Target, a hemerythrin-like domain-containing protein from unclassified Elusimicrobiota: MKPAIKDLMDDHQVILKMLRALNGMCLRLGEGKDVAAADLDAALDFIKTFADFCHHGKEEDILFPAMAEVGFPREGGPVAVMLMEHEQGRADVRSLSAALERARSGDSAALKDVSRSVMGYASLLSAHIGKEDNILYPMAMDAIPEARWKVLKNEFDLVESERMGPKRRAGYAALVDRLLLAYPAPELARPSGGMCH

Starting binder, a 122-residue nanobody (VHH): QVQLVESGGGSVQPGESLRLSCQASGRDFFPPAMAWYRQAPGKQRELVARIGYGGKTEYGDSAWGRFTISRDNTRNTVYLQMTSLNVEDTAVYYCNGKVVDLNGDMEQYDYWGRGTQVTVSS

The predicted pose of the binder on its target:
């Protein structure tokens, strides 16, 4: 396994834990129980920074362009499918953010929209991660020349240092562990079913 | 659905050359790897050559040094240039492709062509 790909797959393990915690929050909301607003805000920050700004940044700015260099099409191919799903994930995050603002303003009906947005995001990202780990990343490792991988790893390290850094990364790992403890849920099912009700 | 269609087979004399082609056709697919296999009468199907999307190649023992696999990704076509043919190269040559379905789940499937006959005889 290439070190750059291992970095991305390690990020996926942290993201999957957050998706589990998000489902646990949805289960509590569905039971009429409280979920701390600060915990939903921290989860949203994780999604925007860890999952999108840093992790998808490595993919969109580095890995996917490297796949295009070896002939993967920019439109109508597997990279385009992954980019479309990144944009759908961003749309789900915007819906979640808007629903959280409504809930803060006292609109109790917004909690259903929070749950719907979380469930949509968790289902989308869980399936997306499966496609990347099992299909896209193997294709990239097969197609990109051996000599290129050290350069890609160095470019990933630069993104990591500029957008994350070890102190923030450790903080997000601790956040994910805390949220999963506070909001336990079954391990995420494979993509055919969301867990939040 | 994806179809793989071979062409370029035929009868030749020992020492001559042939070029086989295989075109993948269909909608909403991506073929990350393609290969040529062959099966002589009474023998098991064997790998002749494999090529990845980025151009990495693998050759079976019987093909090394005599056959060259290449691909044109803009046409979804893979080629097998065969040189110095001998009677032991007589077989049906099959195109194989690992193909990703781009609709929804990005599942990967193996597809086989119907084969093209290569006959080497004096």
């Amino acid at each position: 396994m290439k070190p750059a790909i291992k970095d991305l797959m390690d990020d996926h393990q942290v993201i999957l834990k957050m998706l589990r915690a998000l489902n646990g929050m949805c289960l509590r909301l569905g039971e009429g129980k409280d979920v701390a607003a600060a915990d939903l805000d921290a989860a949203l920050d994780f999604i925007k920074t860890f999952a999108d700004f840093c992790h998808h940044g490595k993919e969109e700015d580095i890995l996917f362009p490297a796949m295009a260099e070896v002939g993967f099409p920019r439109e109508g191919g597997p990279v385009a499918v992954m980019l479309m799903e990144h944009e759908q994930g961003r749309a789900d995050v915007r819906s979640l953010s808007a629903a959280l603002e409504r809930a803060r303003s006292g609109d109790s009906a917004a909690l259903k929209d929070v749950s719907r947005s979380v469930m949509g995001y968790a289902s989308l990202l869980s399936a997306h991660i499966g496609k990347e780990d099992n299909i896209l990343y193997p294709m990239a490792m097969d197609a990109i020349p051996e000599a290129r991988w050290k350069v890609l790893k160095n470019e990933f390290d630069l993104v990591e240092s500029e957008r994350m850094g070890p102190k923030r990364r450790a903080g997000y790992a601790a956040l994910v562990d805390r949220l999963l403890l506070a909001y336990p849920a079954p391990e995420l099912a494979r993509p055919s079913g969301g867990m939040c009700h | 659905q994806v179809q793989l269609v071979e062409s370029g087979g035929g009868s030749v004399q020992p020492g001559e050359s042939l070029r086989l082609s295989c075109q993948a056709s269909g909608r909403d697919f991506f073929p990350p790897a393609m290969a040529w296999y062959r099966q002589a009468p009474g023998k098991q199907r064997e790998l002749v050559a494999r090529i990845g999307y980025g151009g990495k190649t693998e050759y079976g023992d019987s093909a090394w040094g005599r056959f060259t696999i290449s691909r044109d990704n803009t046409r979804n076509t893979v080629y097998l240039q065969m040189t110095s043919l001998n009677v032991e190269d007589t077989a049906v040559y099959y195109c194989n492709g690992k193909v990703v379905d781009l609709n929804g789940d990005m599942e990967q499937y193996d597809y086989w062509g119907r084969g093209t006959q290569v006959t080497v005889s004096s």

The site comprises a target loop from Gly71 to Gly77 and nearby helical residues, including Pro78, Val81, Met82, Lys131, Ile135, Met139 and Asp142. All three CDRs of the binder reach it. Numbering is sequential along each chain and follows no antibody scheme. All structures and outcomes here come from computation, not from an assay. Each variant is built on and compared with the reference, the best design so far, which at first is the starting binder. Substitutions are always in the binder.

Leu102Phe alters a CDR3 leucine that rests against target Gly77 and Pro78. It is predicted to leave a much poorer binder than the reference. The complex cannot be modelled reliably, so the new contacts are unknown. A rigid aromatic ring may be too bulky to lie this close to the target backbone.

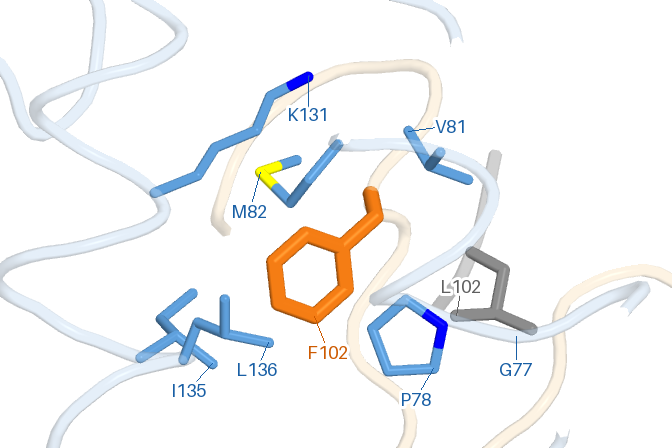
Leu102Phe near target Gly77, Pro78 and Val81, with the old side chain in gray, the new one in orange and target residues in blue. Dashes in these pictures mark polar contacts in a single prediction; the description keeps to bonds found in a majority of the models.

Tyr53Arg replaces a CDR2 tyrosine that contacts target Gly71 and Phe72 and hydrogen-bonds to the Gly71 backbone. In the model, the variant behaves as a compromised binder. No dependable pose emerges, but a long, charged side chain is plausibly a poor partner for this largely nonpolar patch.

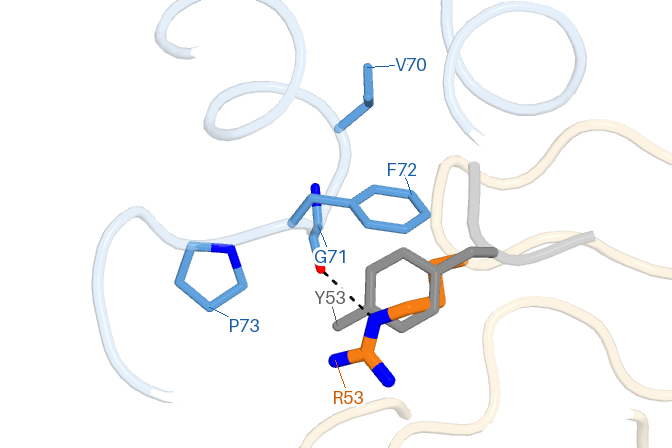
Tyr53Arg beside target Val70, Gly71, Phe72 and Pro73.

Tyr53Met+Leu102Lys changes both the tyrosine at target Gly71 and Phe72 and the leucine at Gly77 and Pro78. Predicted binding decreases sharply, and the binder's placement is uncertain. Lysine would bring a charge to a nonpolar contact, although the loss cannot be assigned to either substitution alone.

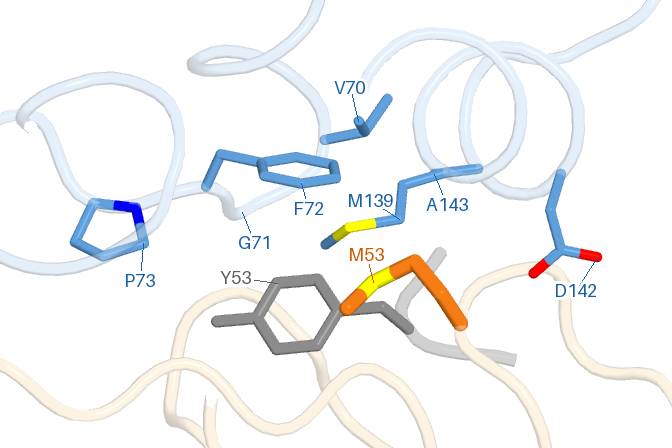
Tyr53Met with target Gly71, Phe72 and their neighbors.

Leu102Gly removes the side chain that meets target Gly77 and Pro78. Computed recognition of the target is far poorer than in the reference, with no trustworthy binding geometry. Glycine offers almost no hydrophobic surface and can make a loop more flexible, and either effect could account for the loss.

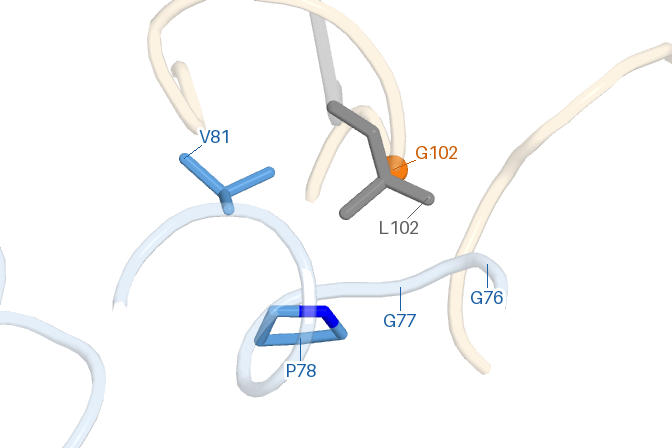
Leu102Gly next to target Gly76, Gly77, Pro78 and Val81.

Phe30Trp enlarges a CDR1 ring that sits among target Phe72, Pro73, Pro78 and Met139. The result is predicted to be a poorer binder. Its orientation on the target is unresolved, but the larger indole may not fit a hollow that accommodates a phenyl ring.

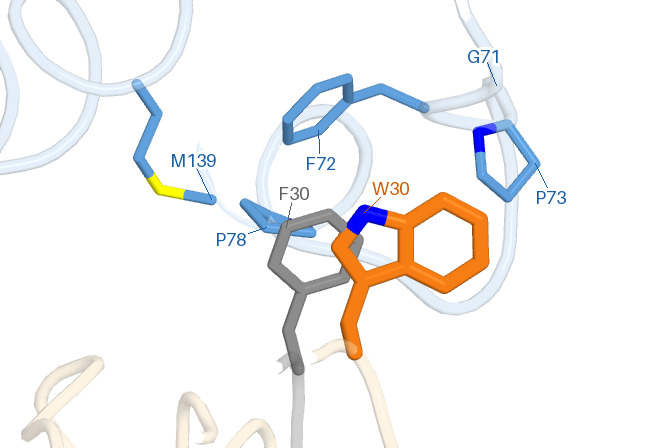
Phe30Trp among target Phe72, Pro73, Pro78 and Met139.

Met106Leu exchanges a CDR3 methionine that reaches target Pro78, Val81, Met82, Lys131 and Ile135. The variant is modelled as a weakened binder and lacks a well-defined pose. Both residues are hydrophobic, which suggests that shape matters: unbranched, flexible methionine may reach between the helices where shorter, branched leucine cannot.

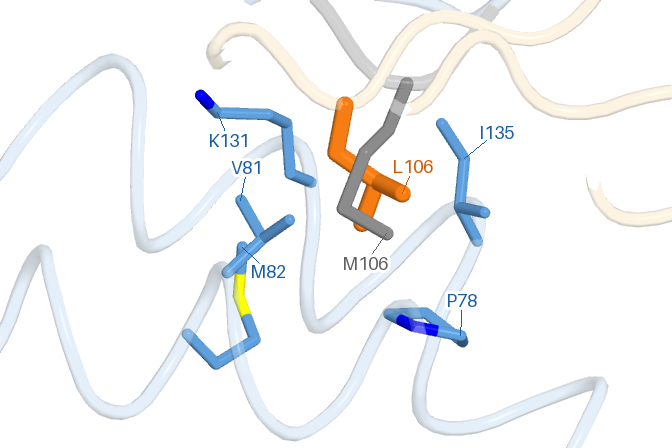
Met106Leu with target Pro78, Val81, Met82, Lys131 and Ile135.

Leu102Ile swaps the leucine against target Gly77 and Pro78 for its isomer. The computed effect is a decrease in binding. Ile102 touches Gly76 and Gly77 but not Pro78, and binder Gly104 loses its backbone hydrogen bond to target Lys131. Branching closer to the backbone probably shifts the tip of CDR3.

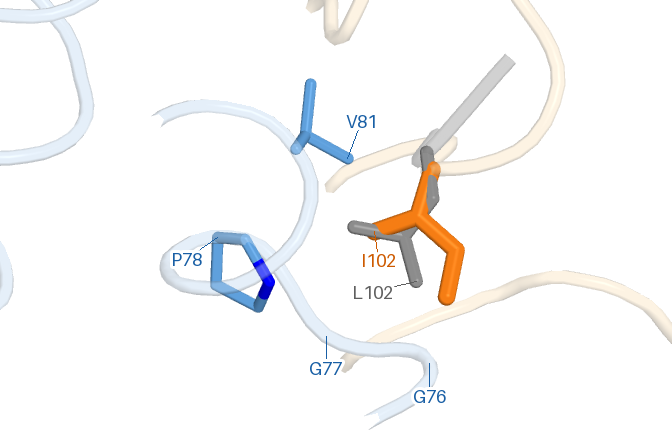
Leu102Ile near target Gly76, Gly77, Pro78 and Val81.

Tyr53Val shortens the side chain that lies against target Gly71 and Phe72 and hydrogen-bonds to Gly71. Predicted recognition is greatly improved, and this variant becomes the reference. Val53 keeps both contacts without the hydrogen bond, so that bond appears dispensable. A compact nonpolar group may let CDR2 settle against the target loop more comfortably than tyrosine or arginine does.

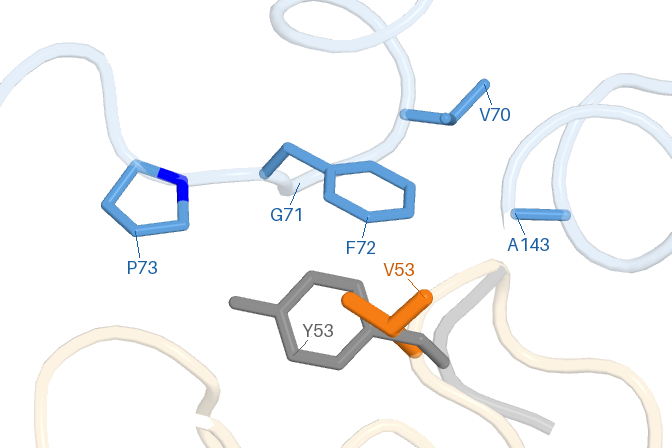
Tyr53Val beside target Val70, Gly71, Phe72 and Pro73.

Lys98Leu+Val99Ile alters two CDR3 residues that make no persistent contact with the target. The pair is predicted to give a better binder and is carried forward in the reference. Neither new residue engages the target steadily, so contacts do not explain the gain. An effect on CDR3 conformation is possible, and the two contributions cannot be separated.

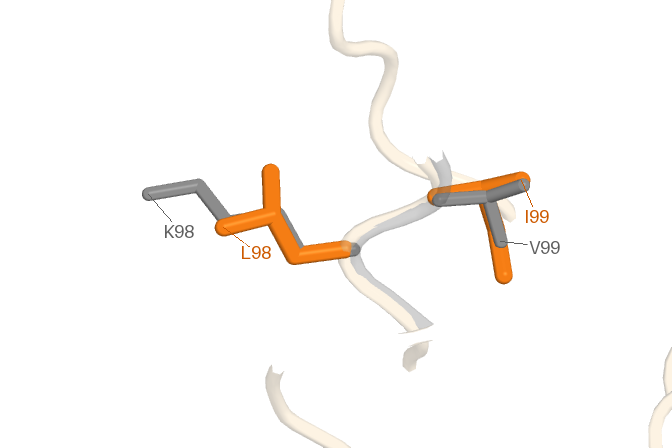
Lys98Leu+Val99Ile, with no target residue close enough to be drawn.

Gly54Ala+Gly104Arg adds side chains to a CDR2 glycine that grazes target Val70 and Ala143, and to the CDR3 glycine whose backbone bonds to Lys131. The variant behaves computationally as a severely compromised binder. Ala54 contacts Ala143, but Arg104 loses the hydrogen bond and finds no lasting partner. Binder Val100 and Gln108, which both touch target Ile135 in the reference, lose that contact. This pattern suggests a displaced CDR3, though neither substitution is tested alone.

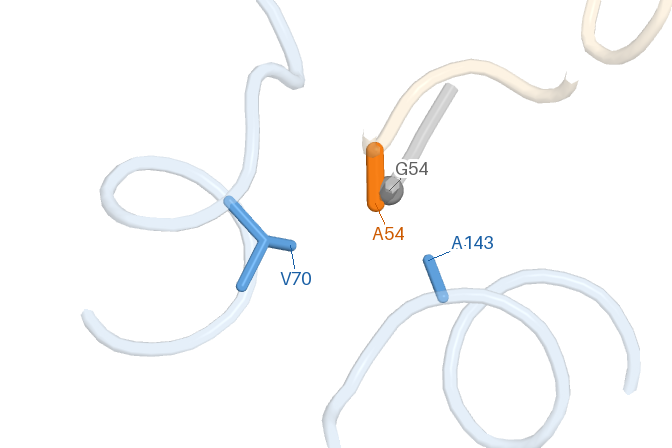
Gly54Ala near target Val70 and Ala143.

Phe30Leu+Leu102Tyr changes the ring among target Phe72, Pro73, Pro78 and Met139, along with the leucine that now meets Val81 as well as Gly77 and Pro78. Binding is expected to fall steeply, and no reliable complex is obtained. Tyrosine may crowd position 102, as proposed for phenylalanine, while leucine may underfill the hollow at position 30.

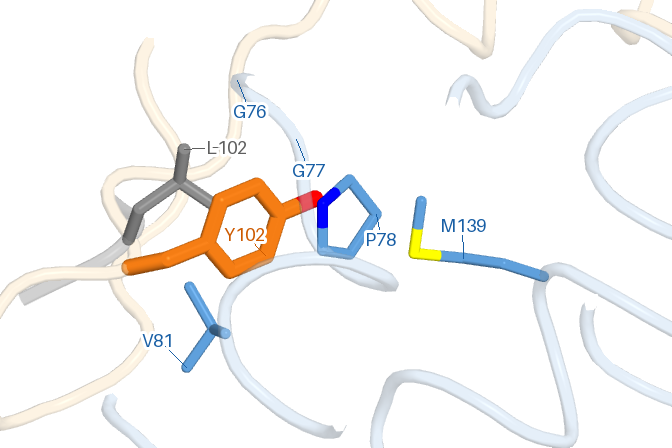
Leu102Tyr with target Gly77, Pro78, Val81 and their neighbors.

Leu102Ile is next made in the current reference, where the leucine touches target Gly77, Pro78 and Val81. Modelled recognition is far poorer, and this time the pose is indeterminate. The substitutions acquired elsewhere do not make room for isoleucine, which again points to a preference for the shape of leucine.

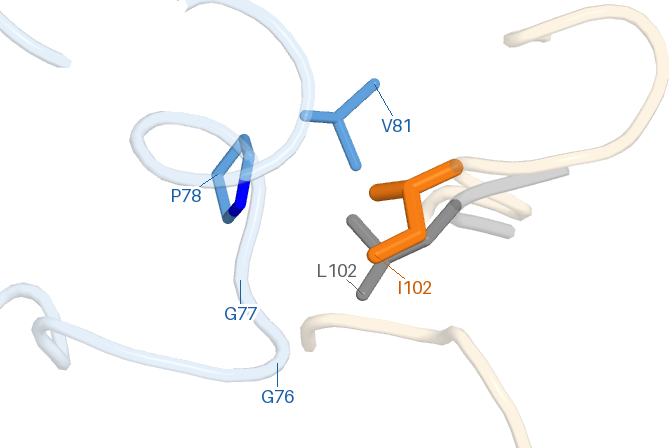
Leu102Ile beside target Gly76, Gly77, Pro78 and Val81.

Glu107Arg+Gln108Ile reverses the charge of a CDR3 residue with no stable target contact and replaces the glutamine lying against target Ile135. Predicted binding is essentially unchanged, and the reference is retained. Arg107 remains unengaged, Ile108 keeps the Ile135 contact, and binder Val100 gains one with target Met139. These positions seem tolerant, unless the two effects cancel.

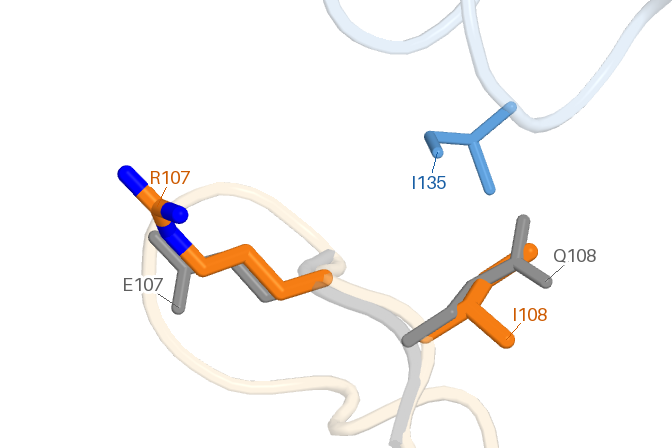
Glu107Arg+Gln108Ile with target Ile135.

Asp28Asn+Gly104Arg combines a change at a CDR1 residue that has no regular target partner with replacement of the glycine bonded to target Lys131. The variant is modelled as a greatly impaired binder. Neither new residue holds a contact, and the backbone hydrogen bond is lost. Binder Asp105 forms a salt bridge with Lys131, but Val100 and Gln108 again leave Ile135. The same losses appear in both Arg104 variants, making arginine the likelier cause, perhaps through its bulk or repulsion from Lys131.

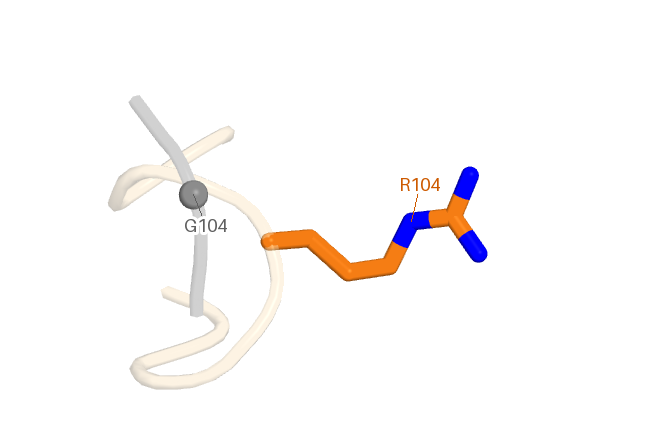
Gly104Arg, with no target residue near enough to be shown.

Pro32Ala+Gly104Glu replaces a CDR1 proline touching target Met139 and the glycine bonded to Lys131. Predicted binding decreases. Ala32 keeps the Met139 contact, Glu104 keeps the backbone hydrogen bond, and binder Val100 gains contact with Met139, but binder Phe30 no longer reaches target Pro73. Removing proline may loosen CDR1, although a cost from glutamate cannot be excluded.

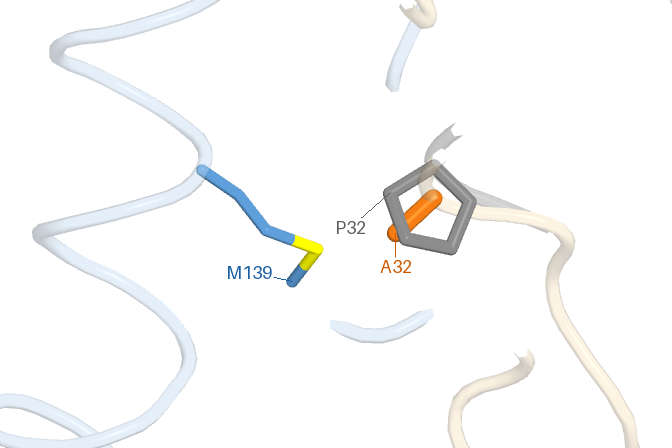
Pro32Ala next to target Met139.

Lys56Asn changes a CDR2 lysine that hydrogen-bonds to the backbone of target Met141 and Asp142 in the starting binder but only brushes Asp142 in the reference. Computed recognition is about equal to that of the reference, which is kept. Asn56 forms a hydrogen bond to Asp142. At the edge of the site, such a bond may do little more than replace one to water.

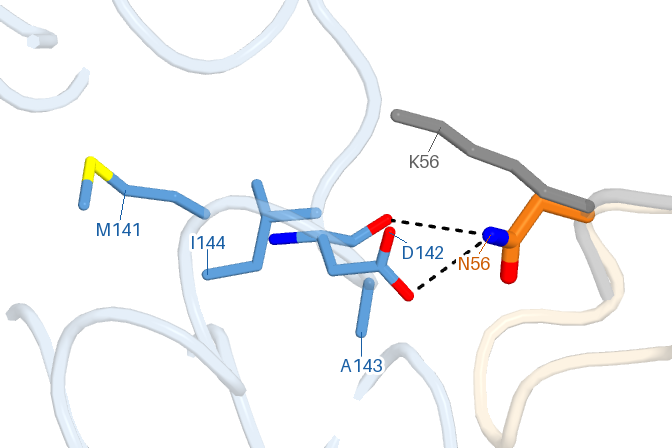
Lys56Asn near target Met141, Asp142, Ala143 and Ile144.

The best design overall carries Tyr53Val+Lys98Leu+Val99Ile. It has a confidently modelled interface and is predicted to bind far better than the starting nanobody.

Its sequence is: QVQLVESGGGSVQPGESLRLSCQASGRDFFPPAMAWYRQAPGKQRELVARIGVGGKTEYGDSAWGRFTISRDNTRNTVYLQMTSLNVEDTAVYYCNGLIVDLNGDMEQYDYWGRGTQVTVSS

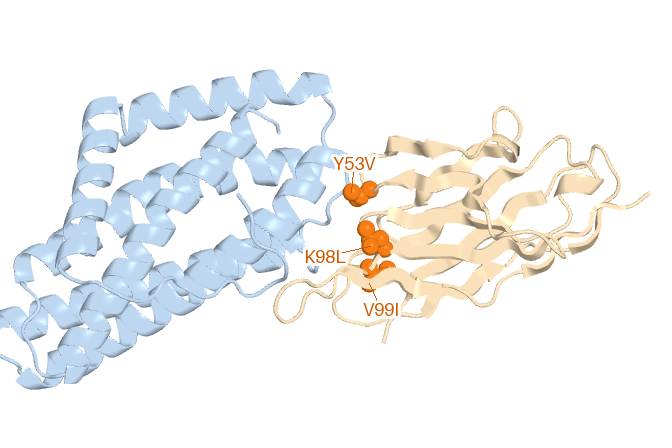
The final complex, with the target in pale blue, the binder in pale orange and side chains that differ from the start as orange spheres.

For this target, the predictions favor a mostly hydrophobic interface of closely fitted side chains. Binder Phe30 supplies a ring among target Phe72, Pro73, Pro78 and Met139, with binder Pro32 also against Met139. Position 53 does best with small, nonpolar valine against Gly71 and Phe72. In CDR3, leucine is preferred at 102 against Gly77, Pro78 and Val81, and flexible methionine at 106 between the helices. Glycine is the safest choice at 104, where the backbone bonds to target Lys131, while binder Val100 and Gln108 cover Ile135. Leu98 and Ile99 are favored as a pair despite lacking steady target contacts, and the substitutions tried at 56, 107 and 108 make little difference.

The predictions argue against tryptophan at 30, arginine at 53, leucine at 106, and aromatic rings, glycine or isoleucine at 102. Arginine at 104 is probably also best avoided. A new hydrogen bond or salt bridge does not by itself signal better predicted binding here, and preserving the nonpolar fit appears to matter more.